Designing a nanobody against a DUF3168 domain-containing protein

How can one binder complement a surface that mixes aromatic rings, acidic and basic side chains, and polar backbone? That is the problem posed by this site, mostly strands and loops, on a DUF3168 domain-containing protein from Micrococcaceae. All structures and binding effects here are computed predictions, so experiments might tell a different story.

Target sequence: MDADLELFLTGFIRSELALIGTPVTQGVFVSNAFPADARPKLVVVMDNGGPSTSIITSQPSVGITVMAGDDPSQGAEAKELARLVKMIVKDSARADPGNPVAAVLNSSGPFRITEEGGQPSYYLTFELAVVGQPFE

Starting nanobody: QVQLQESGGGLVQAGGSLRLSCAASGSIGPVFKNGWYRQAPGKEREQVAGITGKGWTSYADSVKGRFTISRDNDTVYLQMNSLKPEDTAVYYCAALYFNPEYPDRLDLYWGQGTQVTVSS

A model of the two together, with the target as the first chain:
């Protein structure tokens, strides 16, 4: 049975940002979908798919979009937030009940996203080893 | 400059099918990811399907088993089967490309959108 990887990662990122507790980590909206209304700071987690390696294991690619600020010429806050999110996700393979992440196999970024008229944003990618929960 | 052009939208009865196409033109570098997004009035723009440069696919839960994303060269498709009224939205294709000059940058492009309307 596959785990809900996006649910786990959004919750984990939200909790870890709160624990860091600096101005850059405050007021961050963490989600698996882009909100309809504008947000000052946004982290969006998407499972991009990947191979199944057994009935209950897989190696998905996860993409994370990090946005902050309102001036496309000024990317420093979004970059710092992306660096923090990268560190958080790289440390997500902890031995907790219900944690689907067995290992972080690879990580890349932050990549600066260029988009006309867009909020400053960066993209992170991770390859994860993921284990689903067995049936009881 | 890359341009994306959607086609294939329209009006269809519930239970029907449509196939959307997204053709890319211009100076195209290696693709990082393609995606189909949709937005109904007053709702979030959501990714309904994605395909990575390596060809791995992903789908929103609401469309799994009904929609299929594929790519053939510079054209990305979304086959939509068993359509429901809640699939009514403007559908956008998006592409994220590696920047040819800076390895730490990605270039994001959107199409203009195509309306899909599913009547009951």
């Amino acid at each position: 049975m596959d785990a809900d990887l996006e649910l786990f990662l959004t919750g984990f990122i939200r909790s870890e940002l709160a624990l860091i507790g600096t101005p850059v980590t405050q007021g961050v909206f963490v989600s698996n979908a882009f909100p309809a209304d504008a947000r000052p700071k946004l982290v969006v987690v998407m499972d991009n798919g990947g191979p199944s390696t057994s009935i209950i294991t897989s190696q998905p690619s996860v993409g994370i979009t990090v946005m902050a600020g309102d001036d496309p010429s000024q990317g420093a806050e979004a970059k710092e937030l992306a660096r923090l999110v990268k560190m958080i996700v790289k440390d997500s393979a902890r031995a907790d009940p219900g944690n689907p992440v067995a290992a972080v196999l690879n990580s890349s970024g932050p990549f600066r996203i260029t988009e006309e008229g867009g909020q400053p944003s960066y993209y992170l990618t991770f390859e994860l080893a993921v284990v689903g929960q067995p049936f009881e | 400059q890359v341009q994306l052009q959607e086609s294939g939208g329209g009006l269809v009865q519930a239970g029907g099918s449509l196939r959307l196409s997204c053709a890319a033109s211009g100076s195209i570098g290696p693709v990082f990811k393609n995606g189909w997004y949709r937005q109904a009035p007053g709702k979030e723009r959501e990714q309904v399907a994605g395909i990575t440069g390596k060809g791995w696919t992903s789908y929103a839960d609401s469309v799994k088993g009904r929609f299929t994303i594929s790519r053939d060269n510079d054209t990305v498709y979304l086959q939509m089967n068993s359509l429901k009224p809640e699939d009514t939205a403007v559908y956008y294709c998006a592409a994220l490309y590696f920047n040819p000059e800076y390895p730490d940058r990605l270039d994001l492009y959107w199409g203009q959108g195509t309306q899909v309307t599913v009547s009951s």

Numbering is sequential along each chain and follows no antibody scheme. Every mutation is in the binder, whose variable loops are CDR1, CDR2 and CDR3. Each round modifies the running best, which is replaced only when a variant beats it.

Round 1. What does Leu96 to Trp, in CDR3, do to target engagement?

Result: Weaker engagement is predicted. Leu96 only grazes target Ile113, and with Trp the binder cannot be placed reliably. The larger ring may lack room.

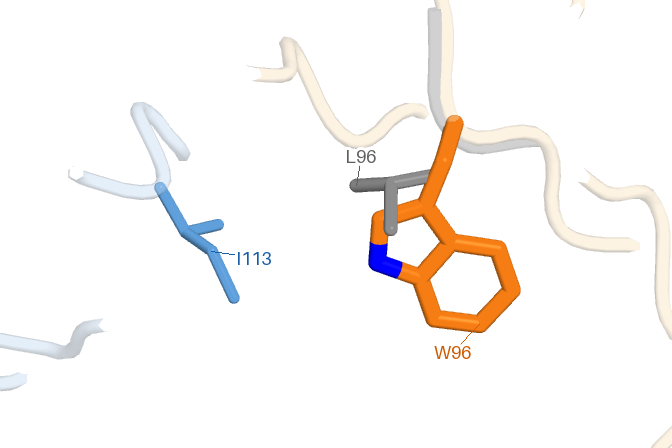
Leu96 to Trp overlaid on the earlier pose near target Ile113, with the old side chain gray, the new one orange and the target blue. Dashes in these pictures mark polar contacts in a single prediction; the discussion ignores those that don't recur across predictions.

Round 2. Are Thr57 to Ala in CDR2, with Asp104 to Tyr and Asp107 to Arg in CDR3, harmful or helpful to the complex?

Result: Very harmful, by prediction. Thr57 brushes target Asn48 and Gly49, Asp104 pairs its backbone with that of target Arg112, and Asp107 hydrogen-bonds to target Thr114. The variant has no dependable pose, and no single mutation can be blamed.

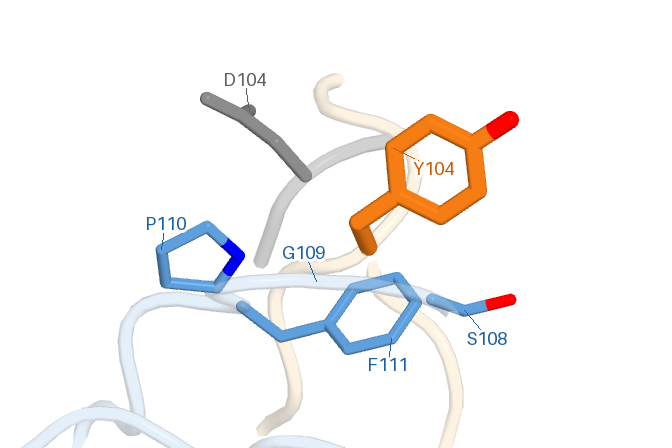
Asp104 to Tyr overlaid on the earlier pose, beside target Pro110 and Phe111.

Round 3. How do Phe32 to Leu in CDR1, with Asp107 to Tyr and Leu108 to Arg in CDR3, affect complex formation?

Result: It is predicted to be favoured, and all three carry forward. Arg108 keeps leucine's packing against target Ile113 and Glu115 and its backbone bond to Thr114, adding a salt bridge to Glu115 and a hydrogen bond to Thr65. Tyr107 trades a hydrogen bond for packing on target Thr114, while Leu32 gives up target Tyr123 and Thr125.

The binder's framework gains contacts with target Ala33 and Phe34 but leaves Ala36, and binder Lys54 loses its salt bridge to target Glu127. Arginine's charge pairing plausibly helps, though this round does not isolate it.

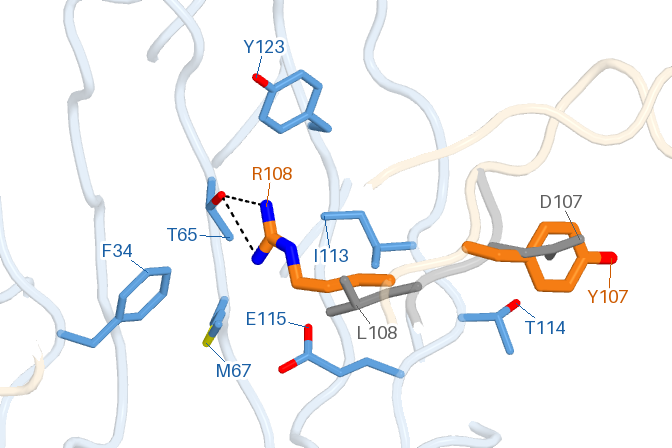
Leu108 to Arg and Asp107 to Tyr, with target Thr65, Ile113, Thr114 and Glu115.

Round 4. How does binding shift, if at all, with Leu106 to Tyr and Arg108 to Asn in CDR3?

Result: Predicted binding shifts sharply downward. Leu106 rests against target Phe111 and Tyr123, while its backbone bonds to target Arg112 and Thr114. No convincing complex emerges for the variant. Tyrosine may crowd this patch, and neutral asparagine cannot replace arginine's salt bridge.

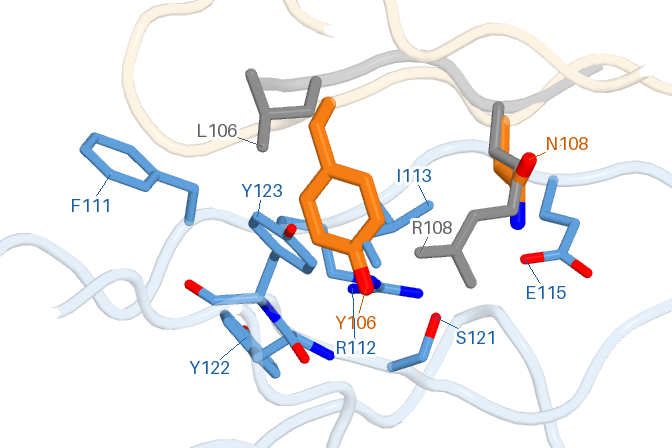
Leu106 to Tyr and Arg108 to Asn overlaid on the earlier pose, with target Phe111, Glu115 and Tyr123.

Round 5. How does Leu106 to Pro stack up against the running best?

Result: Far behind on predicted binding, with no reliable pose. Proline lacks a backbone NH, so it probably disrupts the pairing with target Arg112 and Thr114, besides sacrificing leucine's packing.

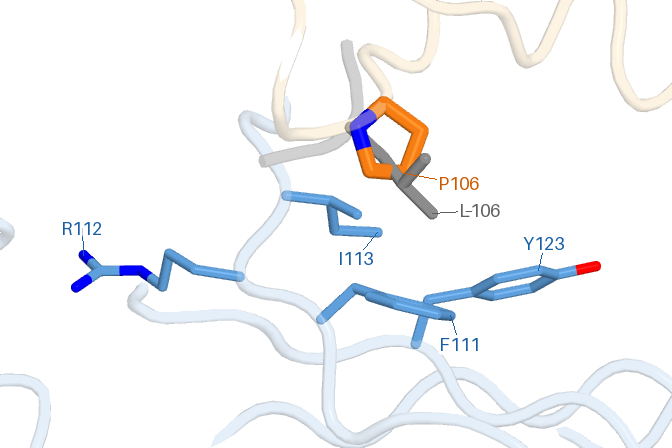
Leu106 to Pro, with target Phe111, Arg112, Ile113 and Tyr123.

Round 6. What impact does Arg108 to Asp have on binding strength?

Result: Computed strength decreases greatly, and the binder's placement becomes uncertain. A short acid replaces the long, positive partner of target Glu115, probably turning attraction into repulsion.

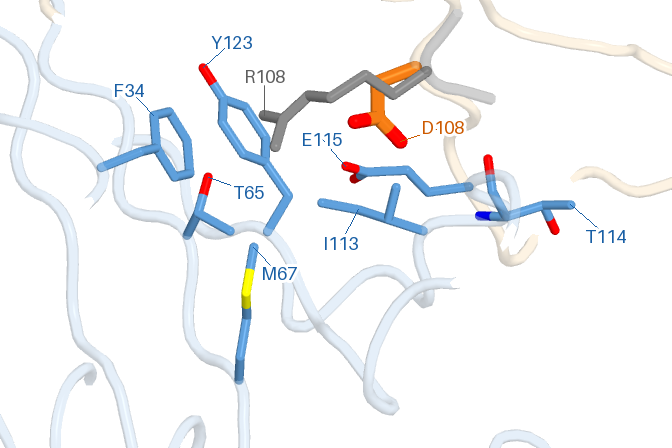
Arg108 to Asp overlaid on the earlier pose, with target Thr65, Ile113 and Glu115.

Round 7. What does Arg105 to Glu, in CDR3, do to target engagement?

Result: Much stronger engagement is predicted, and Glu105 carries forward. Arg105 hydrogen-bonds to target Thr114 but sits near another positive residue, target Arg112. Glu105 only skims target Phe111 and Arg112, with no salt bridge, so relief of repulsion is the likely benefit.

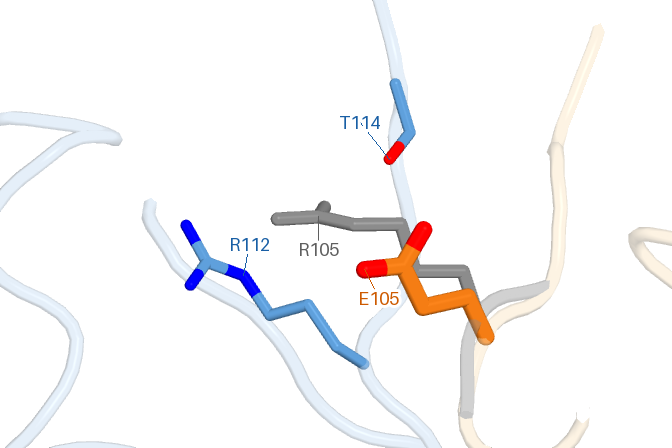
Arg105 to Glu, with target Arg112 and Thr114.

Round 8. Is Lys33 to Pro, in CDR1, harmful or helpful to the complex?

Result: It is predicted to be very harmful. Lys33 lies against target Asn48 and hydrogen-bonds to it, whereas the variant finds no trustworthy pose. Proline cannot donate that bond and may distort the backbone.

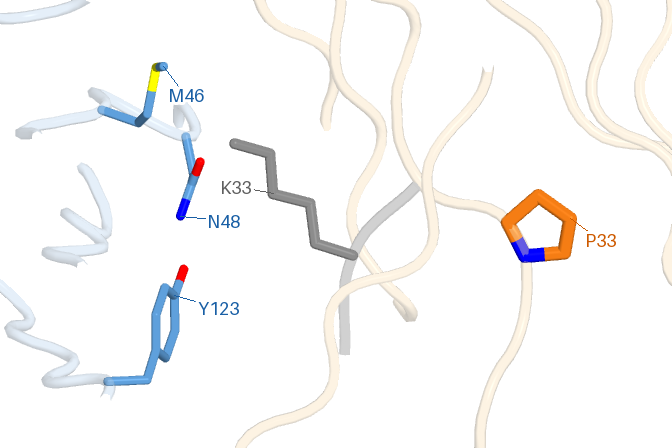
Lys33 to Pro overlaid on the earlier pose, with target Met46, Asn48 and Tyr123.

Round 9. How does Tyr107 to Asn affect complex formation?

Result: It is predicted to be disfavoured. Tyrosine lies against target Thr114, which the smaller asparagine hardly reaches, suggesting that this packing contributes.

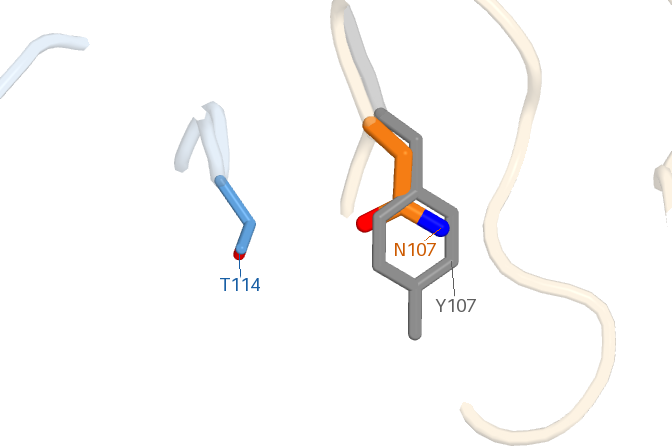
Tyr107 to Asn, with target Thr114.

Round 10. How does binding shift, if at all, with Tyr107 to Asp and Arg108 to Leu?

Result: Modelled binding shifts downward. These reversions loosen packing on target Thr114 and remove the polar links to target Thr65 and Glu115. Some framework contacts with target Ala33 and Phe34 also go. Gains elsewhere, including binder Lys54's restored bridge to target Glu127, apparently do not compensate.

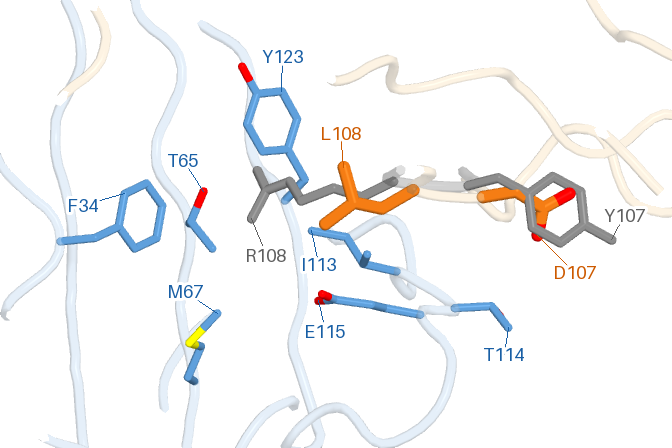
Tyr107 to Asp and Arg108 to Leu, with target Thr65, Thr114 and Glu115.

Round 11. How does Lys33 to Tyr with Asp104 to Val compare with the running best?

Result: Far behind on computed binding. Tyr33 still contacts target Asn48 but loses the hydrogen bond, and Val104 loses the backbone bond to target Arg112. Either loss could matter, despite a new bond from binder Trp110 to target Glu116.

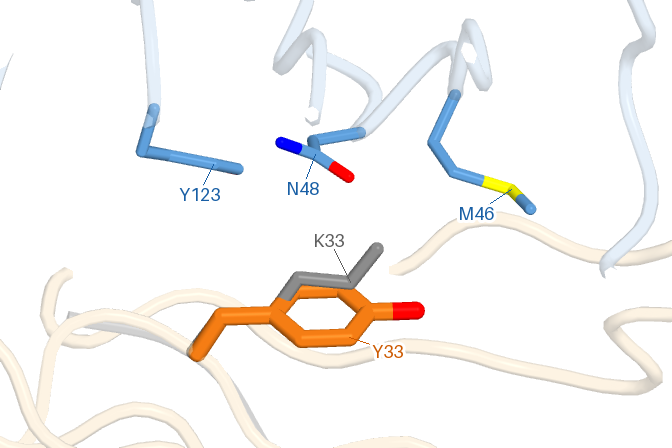
Lys33 to Tyr, with target Met46, Asn48 and Tyr123.

Round 12. What impact do Phe98 to Trp and Asp104 to Gly, both in CDR3, have on binding strength?

Result: Predicted strength increases, and both carry forward. Phe98 has no lasting contact, whereas the larger Trp98 reaches target Phe111. Gly104 gives up the backbone bond to target Arg112, and binder Trp110 gains one to target Glu116. Aromatic packing may drive the gain, but glycine's flexibility could also contribute.

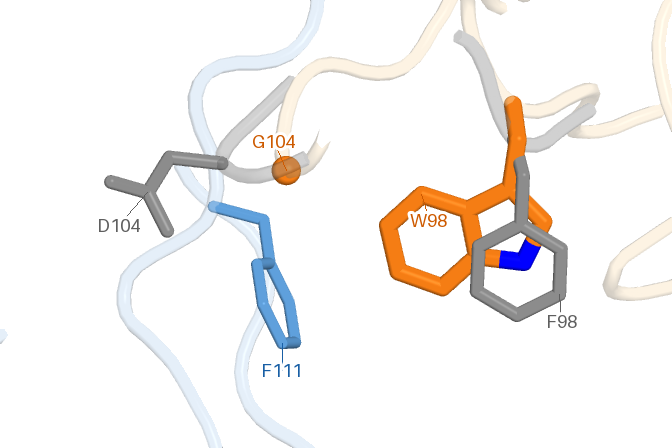
Phe98 to Trp and Asp104 to Gly, with target Phe111.

Round 13. What does Arg108 to Leu alone do to target engagement?

Result: Weaker engagement is expected. Leucine preserves packing on target Ile113 and Glu115 and the backbone bond to Thr114, but loses the salt bridge and the Thr65 hydrogen bond. Binder Trp110 switches its bonding from target Glu116 to Glu115. This isolated mutation suggests that arginine's charged tip adds something beyond packing.

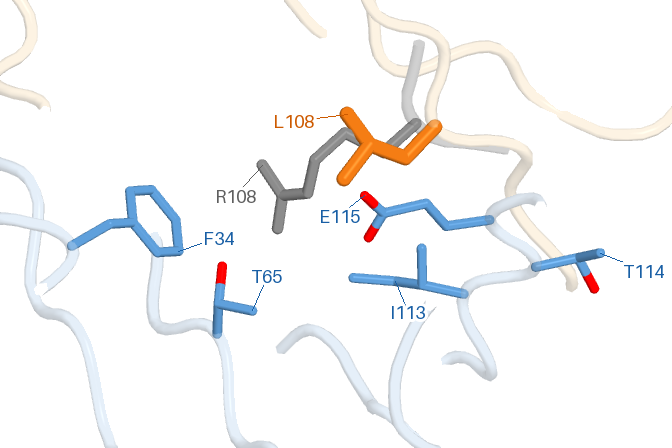
Arg108 to Leu, with target Thr65, Ile113, Thr114 and Glu115.

Round 14. Is Leu106 to Tyr alone harmful or helpful to the complex?

Result: Very harmful, as modelled. Tyr106 keeps the backbone bonds and the contacts with target Phe111 and Ile113, but loses target Tyr123. Binder Trp98 also comes off target Phe111. Leucine's compact, branched shape seems to fit this hydrophobic cluster better than a long, flat ring.

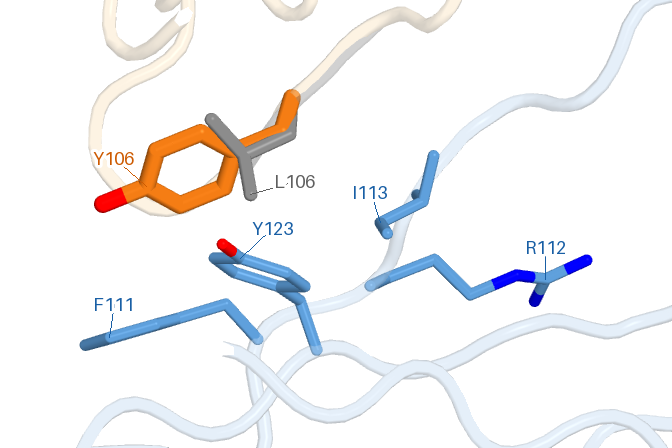
Leu106 to Tyr, with target Phe111, Arg112, Ile113 and Tyr123.

Round 15. How do Lys33 to Tyr and, in CDR2, Thr52 to Lys affect complex formation?

Result: It is predicted to be strongly disfavoured. Both positions still touch target Asn48, and Lys52 adds packing and a hydrogen bond with target Ser61. As in round 11, Tyr33 lacks the bond to Asn48, making it a suspect, although it is never tested alone.

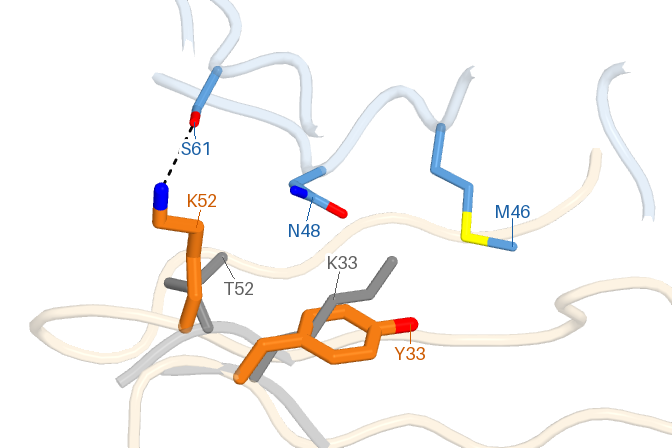
Lys33 to Tyr and Thr52 to Lys, with target Met46, Asn48 and Ser61.

Round 16. How does binding shift, if at all, with Trp56 to Val in CDR2 and Tyr107 to Ser?

Result: Predicted binding hardly shifts, so the running best stays. Position 56 moves from target Gly50 and Pro51 to Gly49, and Ser107 only brushes target Ile113 and Thr114. Binder Glu105 gains packing on target Arg112, while binder Thr52 leaves target Asn48. Given round 9, these contacts do not readily explain the tie.

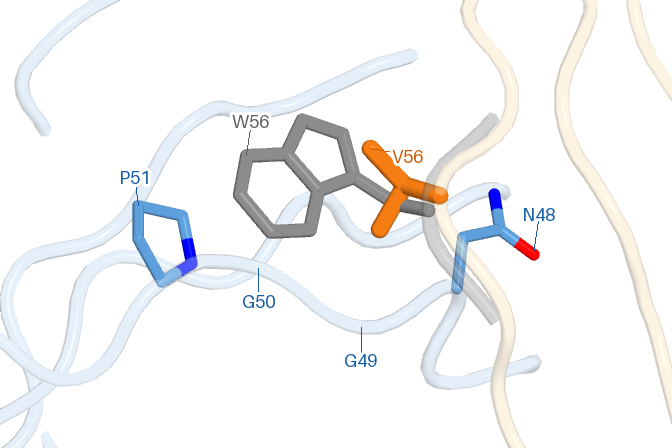
Trp56 to Val, with target Asn48, Gly49, Gly50 and Pro51.

Round 17. How does Ser58 to Gly in CDR2, with Tyr109 to Phe in CDR3, stack up against the running best?

Result: Far behind on expected binding. Gly58 loses serine's hydrogen bond to the target Asp47 backbone and most of its contact with Asn48. Phe109 loses a faint touch on target Glu116. Binder Thr52 also leaves target Asn48, and binder Trp110 loses its bond to Glu116. The serine is the likelier cause, but the effects are not separated.

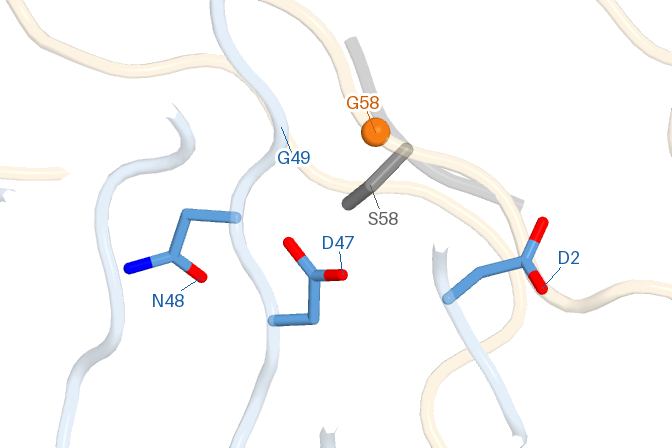
Ser58 to Gly, with target Asp2, Asp47, Asn48 and Gly49.

Round 18. What impact do Leu96 to Tyr and Tyr109 to His have on binding strength?

Result: Computed strength decreases greatly. Leu96 by now nestles against target Ile113 and Tyr123, but Tyr96 keeps only Tyr123, and His109 makes no lasting contact. Binder Arg108 loses target Thr65 and Ile113, and binder Lys33 loses its packing on target Asn48. As in round 1, a ring at position 96 may crowd its neighbours.

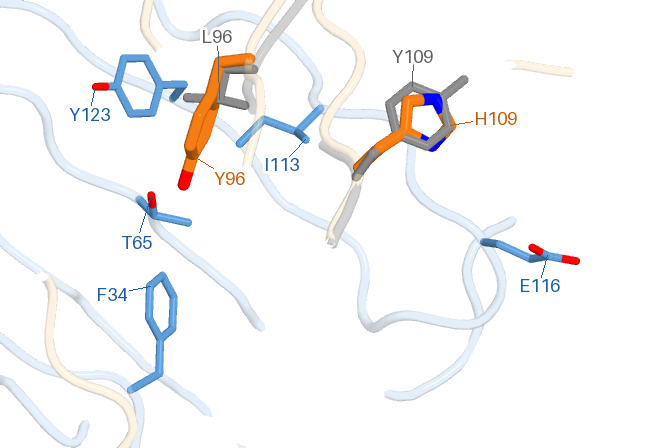
Leu96 to Tyr and Tyr109 to His, with target Thr65, Ile113, Glu116 and Tyr123.

The best design overall comes from round 12 and is predicted to bind far better than the start. It carries Phe32 to Leu, Phe98 to Trp, Asp104 to Gly, Arg105 to Glu, Asp107 to Tyr and Leu108 to Arg, and its interface is modelled with confidence.

Final nanobody: QVQLQESGGGLVQAGGSLRLSCAASGSIGPVLKNGWYRQAPGKEREQVAGITGKGWTSYADSVKGRFTISRDNDTVYLQMNSLKPEDTAVYYCAALYWNPEYPGELYRYWGQGTQVTVSS

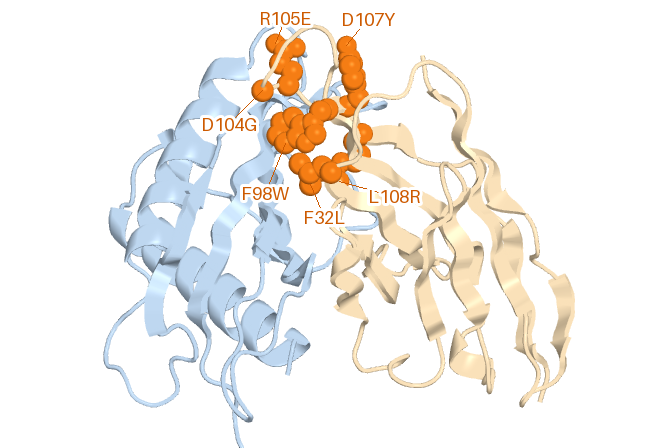
The final complex, with the target pale blue, the binder pale orange and side chains that differ from the start as orange spheres.

What does this target want? The predictions favour a CDR3 whose backbone, at positions 106 and 108, pairs with the target strand at Arg112 and Thr114. They favour leucines at binder positions 96 and 106 against the hydrophobic patch of target Phe111, Ile113 and Tyr123, with Trp98 a plausible addition. Charge should complement the strand, with binder Arg108 reaching target Glu115 and Thr65, and Glu rather than Arg at binder position 105, near target Arg112. Binder Tyr107 on target Thr114 looks useful but not indispensable.

Elsewhere, the predictions favour keeping the hydrogen-bond donors Lys33 and Ser58 of the binder facing target Asn48 and Asp47, while the framework rests on target Phe34. They argue against large rings at binder positions 96 and 106, proline at 33 or 106, and like charges facing each other across the interface.